Mutating a nanobody against a Burkholderiales DUF6966 protein

The nanobody covered a largely helical surface of its target, a DUF6966 domain-containing protein from Burkholderiales, where hydrophobic side chains lay among polar and charged ones. Every structure and outcome below came from a computed prediction, and none was measured at the bench.

Target sequence, possibly one domain of the protein: MKSTELILQQLITLLEKSEETNWSVSLRSLMLALNQCANDSERNYVRSQLKRIFGGMGSFSDLVLYKNARVLVVENNQLETLRRALYESLK

Starting nanobody: QWQLVESGGGLVQAGGSLRLSCTASGFTFSSNVLGWYRQTAGNEREWVAFIWPGNLSFYADSVKGRFTISRDNAKNTVYLQMNSLKPEDTAVYYCAAINLGGSFVSWGQGTPVTVSS

Predicted starting complex, target first:
Amino acid sequence: MKSTELILQQLITLLEKSEETNWSVSLRSLMLALNQCANDSERNYVRSQLKRIFGGMGSFSDLVLYKNARVLVVENNQLETLRRALYESLK
Amino acid sequence: QWQLVESGGGLVQAGGSLRLSCTASGFTFSSNVLGWYRQTAGNEREWVAFIWPGNLSFYADSVKGRFTISRDNAKNTVYLQMNSLKPEDTAVYYCAAINLGGSFVSWGQGTPVTVSS
């Protein structure tokens, strides 16, 4: 099973390649915080913020990748795989 | 209407200091991650620093020990104190407010910083 940080890096790469700027910046802020935690308390705080991205309408769970008004089929399959892995890594 | 306005940029000699400010209008910072990015011509924006709610802060390796990010929630303002400036720090500096509960990032217009050797 991949670490949360490794999954985040793969998601960021996919999102940047797919021109999804806001989510890539948001996930980068979380990954950088997770990589630099000094103790378990800081790590748990960052992980709790990560869990929040899956909540509600318009959340990360609902994201679909497009380019030039077309759904990016391959990239969305990759997104679903990585998104599920991220969710599982936070349990 | 949401706006972020940066200020404090300018021309400074290498080894000098500048303090950048970024003030929000139309929203409050309290639940946002605040950040500074910088950009040179022809390049993508480069991350500089983040400050999280509760004042947990992070820095790019290239600025660690020289730059300090801080926030004043009462003034709706985030600061970047830049010390021991180098010519490599020359860039347009952008403030960012990141809403982790939503999918959006708000950006300022940028404030130019030039560090002469």

At the start, W52 in the binder's CDR2 lay against target L30, A33, Y45, V46 and Q49, while CDR3 covered target N22, W23, V25, S26 and L30. Each candidate was built on and compared with the template, the best design so far. All mutations were in the binder.

L100M with F104V, both in CDR3, was predicted to be harmless. Methionine took over leucine's hydrophobic contact with target L30, and valine gave up only a faint touch on target N22. Binder S103 lost its backbone hydrogen bond to that asparagine at no apparent cost. Without a gain, the template stayed.

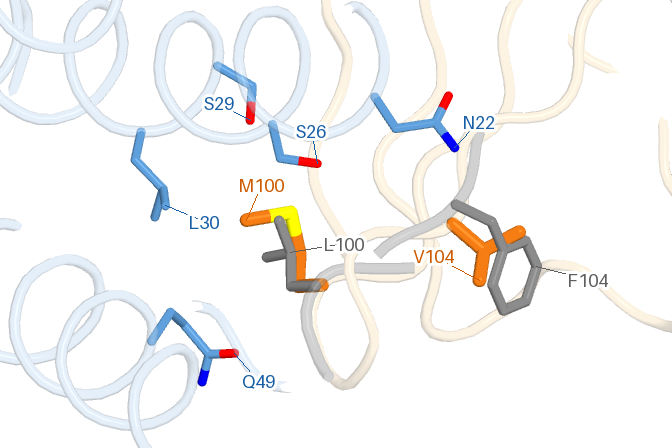
L100M and F104V near target N22 and L30, with old side chains gray, new ones orange and target residues blue. Each close-up shows one of several predicted models, with close polar atoms joined by dashes; the text counts only contacts that most of the models share.

The CDR2 pair W52Q and Y59T was expected to hurt. The complex could not be modelled with confidence, leaving the new contacts unknown. Y59 had only grazed target Q36, so the likelier cause was replacing a well-packed tryptophan with polar glutamine.

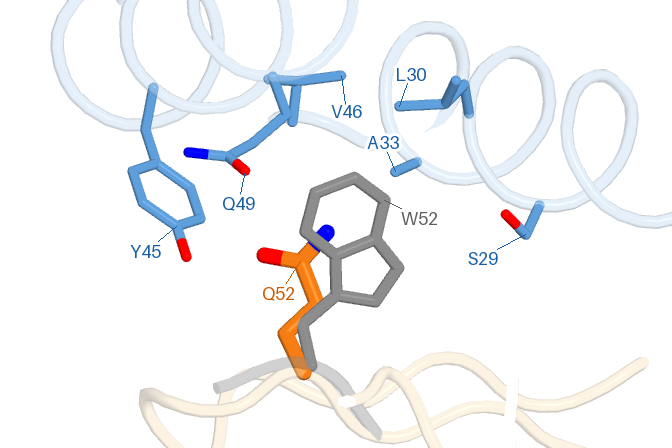
W52Q laid onto the earlier pose, with target L30, A33, Y45, V46 and Q49.

In CDR3, F104Y with V105D was predicted to be harmful. No reliable placement emerged. V105 had rested on target N22 and V25, and a charged aspartate may have suited that partly hydrophobic spot poorly, though the tyrosine could also have contributed.

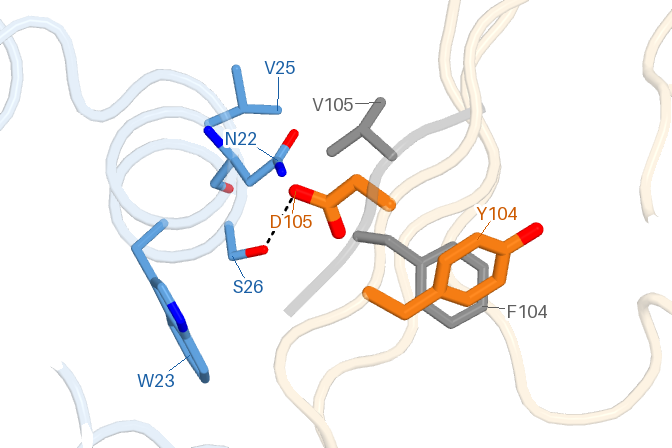
V105D and F104Y beside target N22, W23 and V25.

Combining L56H in CDR2 with L100T in CDR3 was expected to make little difference. Histidine kept leucine's contact with target E42 and added a hydrogen bond. Threonine left target L30 and only brushed target R52, while the backbone of binder G102 bonded to target S26. Polar gains may have offset lost packing, and neither mutation was kept.

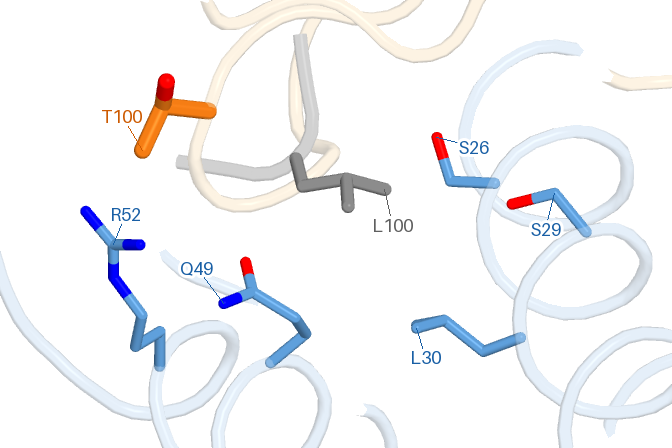
L100T with target S26, L30 and R52.

I98M and V105Y, both in CDR3, were expected to hurt. The original branched side chains had fitted against target S26, N22 and V25. Longer or bulkier ones may have crowded this helix, but the pose was too uncertain to show it.

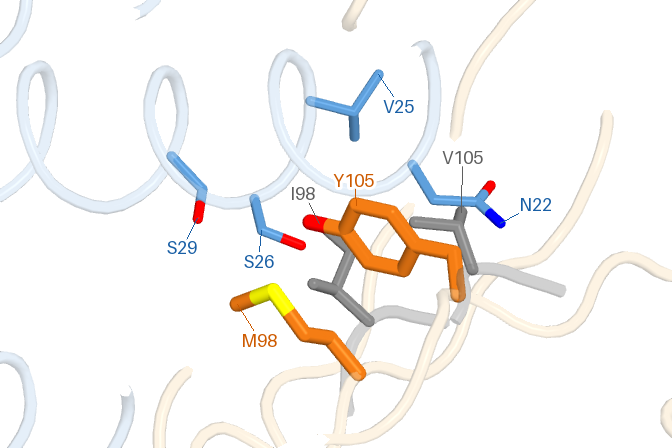
V105Y and I98M facing target N22, V25 and S26.

The candidate carrying F50S in CDR2 and S103T in CDR3 was predicted to be harmless. Serine scarcely reached target S29, where phenylalanine had packed. Threonine stayed against target W23 but lacked the backbone hydrogen bond to target N22. Neither weakened contact seemed essential, and the template was unchanged.

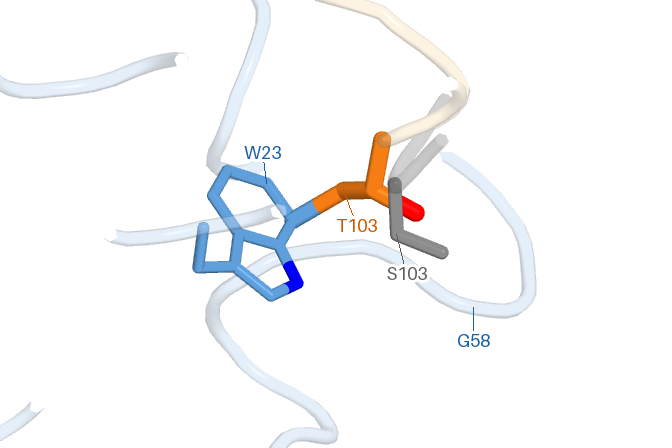
S103T near target W23 and G58.

F50Y with F58H, in CDR2, was predicted to be very harmful. The phenylalanines had covered target S29, A33 and Q36, and the new arrangement could not be trusted. Since position 50 had tolerated serine, polarity there was an unlikely explanation. Tyrosine's extra size or the more polar ring at 58 was more plausible.

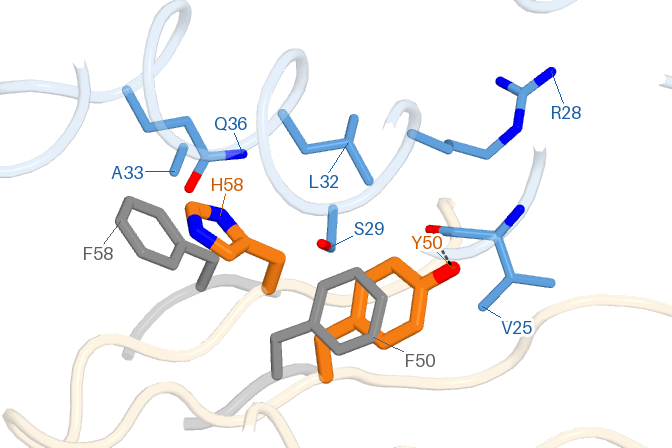
F58H and F50Y along target S29, L32, A33 and Q36.

Together, F58Y, Y59E, L100E and S103Y were expected to hurt. They altered CDR2 at target A33 and Q36 and CDR3 at target W23 and L30. Putting a charge where leucine had met leucine was one possible cost, but with no dependable structure the cause remained open.

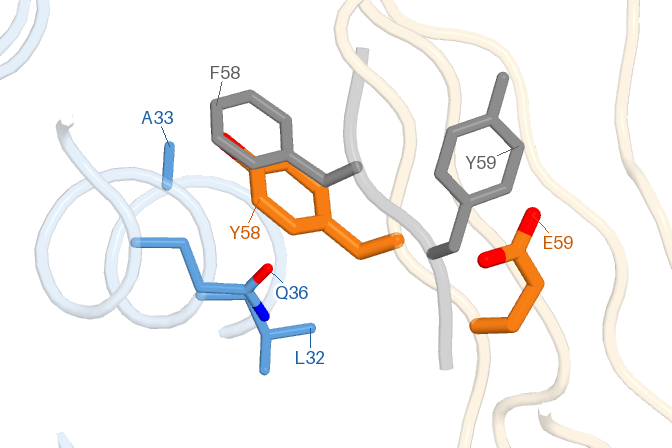
F58Y and Y59E near target L32, A33 and Q36.

W52F with G54N, in CDR2, was expected to help greatly, and this candidate became the template. Phenylalanine preserved tryptophan's packing on target L30, A33, Y45 and Q49, though not V46. Where glycine had made no lasting contact, asparagine lay against target Y45 and hydrogen-bonded to it through both backbone and side chain.

Elsewhere, binder S31 gained a backbone hydrogen bond to target R52 and binder L100 reached target I53, while binder S103 lost its bond to target N22. The smaller ring may have let the loop settle as asparagine secured it, but neither mutation was tested alone.

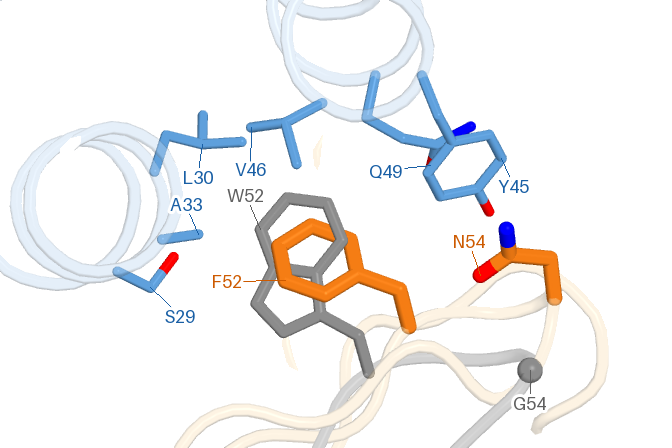
W52F and G54N with target L30, A33, Y45 and Q49.

On this template, the CDR3 mutations G101L and V105L were predicted to be harmful. L101 pressed against target R52, which glycine had only skimmed, and L105 reached target V25 as well as N22. Packing increased, so the contacts did not explain the decline.

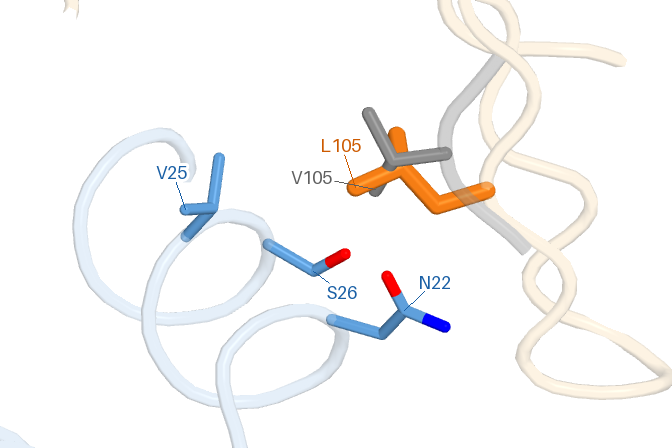
V105L beside target N22, V25 and S26.

P53V and L56N, in CDR2, were expected to hurt badly. Valine lost proline's light touches on target Y45, Q49 and R52, and asparagine largely withdrew from target E42. Binder S31 lost its bond to target R52, and binder F58 left target C37 and V46. Such scattered losses suggested a shifted interface, perhaps because proline had stiffened the loop.

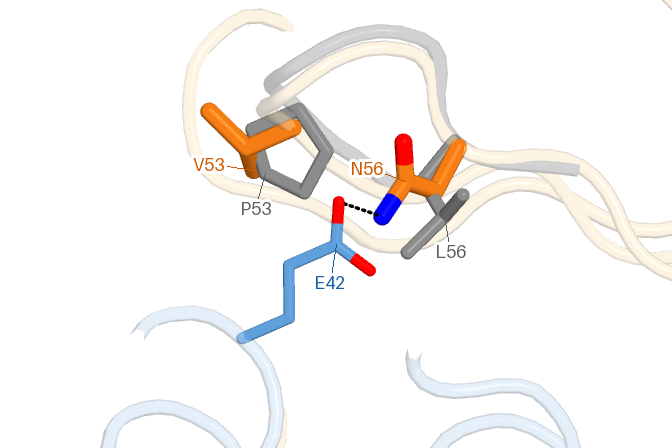
L56N and P53V with target E42, the old binder laid onto the new pose.

The CDR3 pairing of I98A and G101Y was predicted to be harmful. Alanine surrendered most of isoleucine's contact with target S26. Tyrosine firmed up glycine's faint contacts with target R52 and G55, and binder S103 gained a hydrogen bond to target W23. Lost packing at 98, or lost flexibility at 101, may have outweighed those gains.

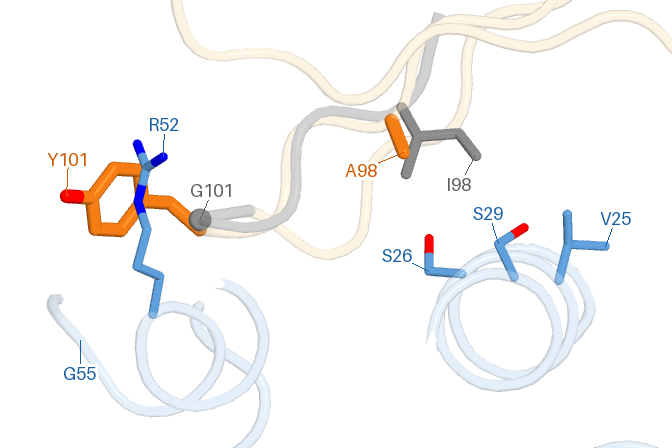
G101Y and I98A with target S26, R52 and G55.

N54I in CDR2 with S103N in CDR3 was expected to hurt. Isoleucine still met target Y45, but asparagine's hydrogen bonds were gone, whereas position 103 stayed on target W23. The bond from binder S31 to target R52 also disappeared, as did packing on target V46 and I53. Hydrophobic contact at 54 appeared insufficient by itself.

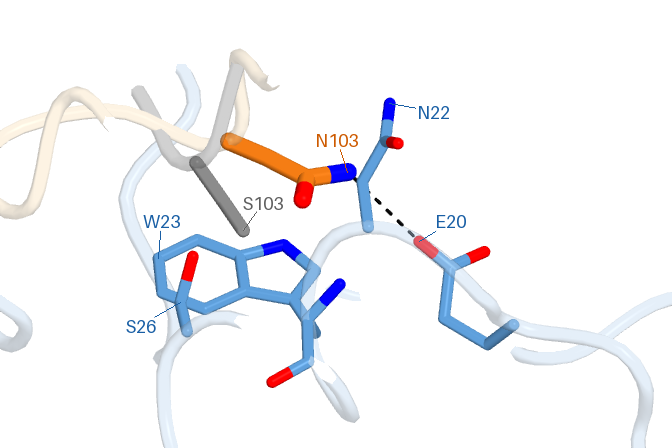
S103N near target N22, W23 and S26.

A candidate spanning all three loops, with S31E, P53Q, G101D and S103Q, was predicted to be harmful. Faint contacts became a salt bridge from D101 to target R52 and a hydrogen bond from Q53 to target Y45, and Q103 added target S59. However, the backbone bonds from binder positions 31 and 54 to the same arginine and tyrosine were lost. The new side-chain bonds may have been poor substitutes.

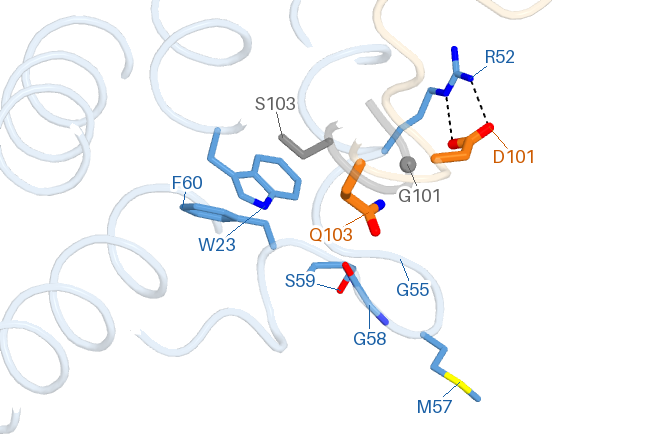
S103Q and G101D with target W23, R52 and S59.

Pairing N54M with S103Y was expected to hurt. Methionine leaned on target Y45 without hydrogen bonding, binder S31 lost its bond to target R52, and binder F58 parted from target C37 and V46. Tyrosine covered target G58 as well as W23, and CDR3 gained packing on target V25 and S26, apparently too little to compensate.

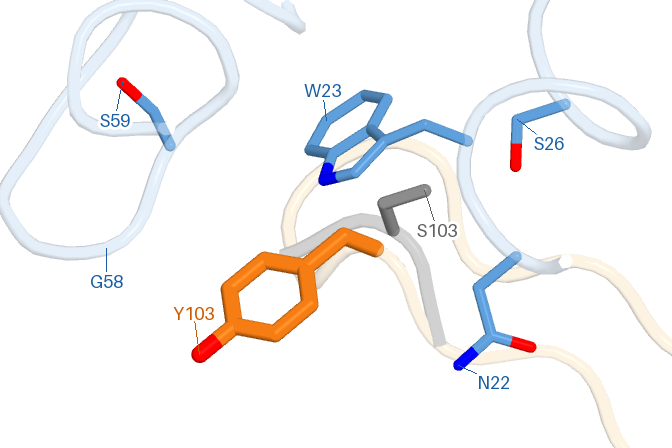
S103Y beside target W23 and G58.

T28S in CDR1 with S103G in CDR3 was predicted to be helpful, and both entered the template. Position 28 had no stable target contact before or after. Glycine only skimmed target N22, W23 and S26, where serine had packed on the tryptophan, and binder L100 left target I53. The contacts did not account for the gain, although glycine may have eased the loop's backbone.

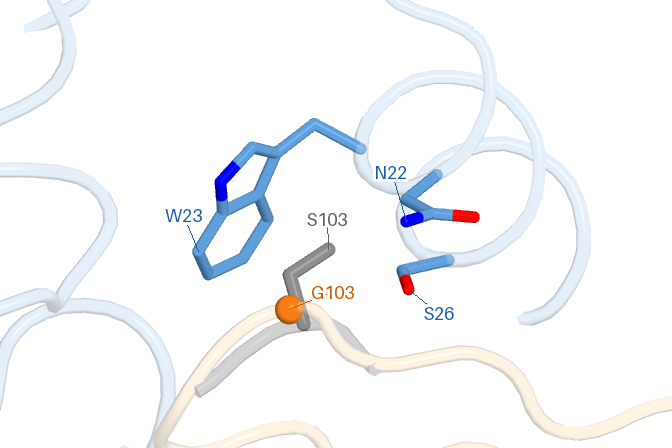
S103G with target N22, W23 and S26.

N54S, L100F, G102S and G103F together were predicted to be very harmful. S54 retained the backbone bond and packing with target Y45. In CDR3, F100 kept target L30 and exchanged target Q49 for S26 and I53, F103 settled on target W23 and G58, and S102 lost glycine's faint contacts. Binder Y37 bonded to target S29, but binder S31 released target R52. The added rings may have displaced the nanobody.

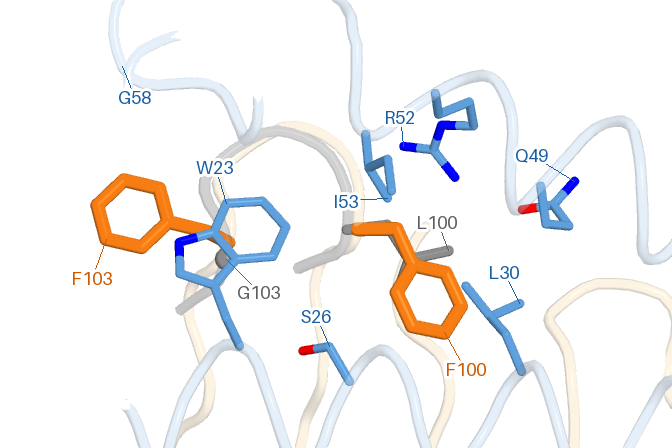
L100F and G103F among target W23, S26, L30, I53 and G58.

The set S31E, L56H, Y59S and G102V was expected to hurt. E31 kept the backbone bond to target R52, H56 stayed on target E42, and V102 brushed target W23 and G58 as glycine had. Position 59 lost its backbone hydrogen bond to target Q36, and neighbouring binder F58 lost target C37, making that end of CDR2 the likeliest source of trouble.

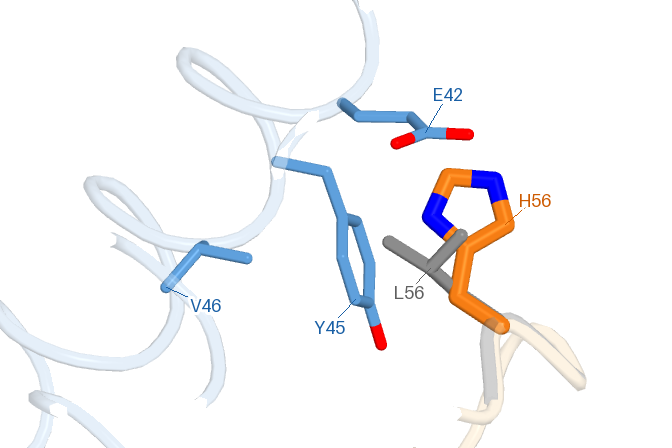
L56H near target E42, Y45 and V46.

N32D in CDR1, with G101E, G102N and F104R in CDR3, was expected to help, and all were carried forward. Where glycine had hardly reached target R52, glutamate lay along it and formed a salt bridge, and binder L100 also met that arginine. D32 stayed clear of the target, N102 still grazed target W23 and G58, and R104 gained a faint touch on target N22. Charge pairing was a plausible reason, though no candidate isolated it and aspartate had made the same bridge in a harmful combination.

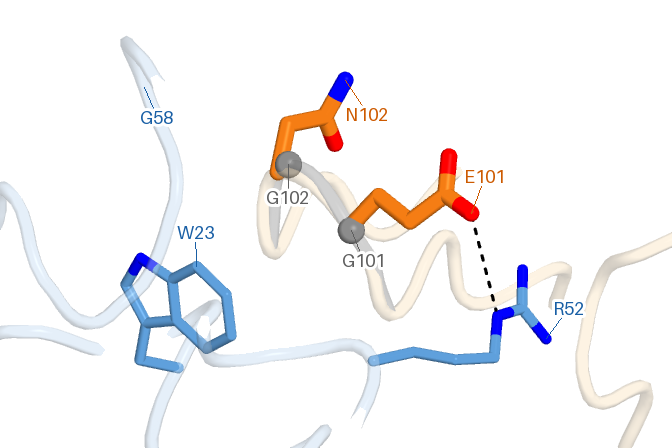
G101E and G102N with target W23, R52 and G58.

That candidate was the best overall, carrying T28S, N32D, W52F, G54N, G101E, G102N, S103G and F104R. It was predicted to be far better than the starting nanobody, and its interface was modelled with confidence.

Final nanobody: QWQLVESGGGLVQAGGSLRLSCTASGFSFSSDVLGWYRQTAGNEREWVAFIFPNNLSFYADSVKGRFTISRDNAKNTVYLQMNSLKPEDTAVYYCAAINLENGRVSWGQGTPVTVSS

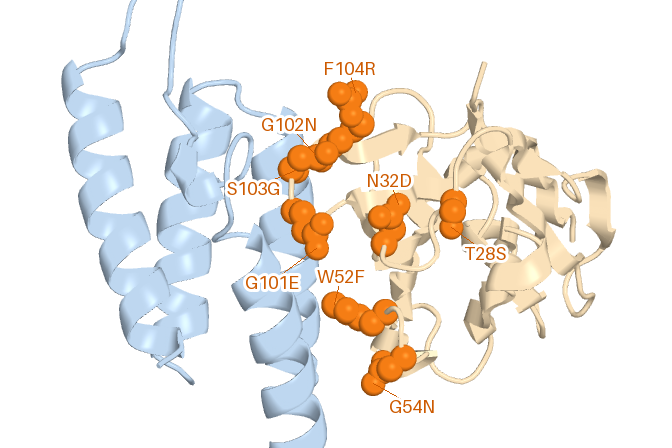
The whole final complex, with the target pale blue, the binder pale orange and side chains that differ from the start as orange spheres.

The predictions favored an interface built around CDR2, with binder F52 on target L30, A33, Y45 and Q49, and binder F58 on target A33, Q36, C37 and V46. Hydrophobic binder residues W47, F50, L56, I98, L100 and V105 extended the packing, although positions 50, 56 and 100 accepted some polar replacements in the starting design. Asparagine at binder 54 suited target Y45, and the better designs held backbone hydrogen bonds from binder 31, 54 and 59 to target R52, Y45 and Q36, respectively. In CDR3, the favored combination had glutamate at 101 facing target R52 and glycine at 103.

The predictions disfavored candidates with glutamine at binder 52, a replacement for P53, F58, Y59, I98 or V105, a hydrophobic side chain at 54 or 101, or an aromatic ring at 103. Because mutations always came in groups, each preference was an inference. Across the candidates, adding bulk to CDR3 often created contacts without improving the prediction, especially when the backbone hydrogen bonds to target Y45 or R52 were lost.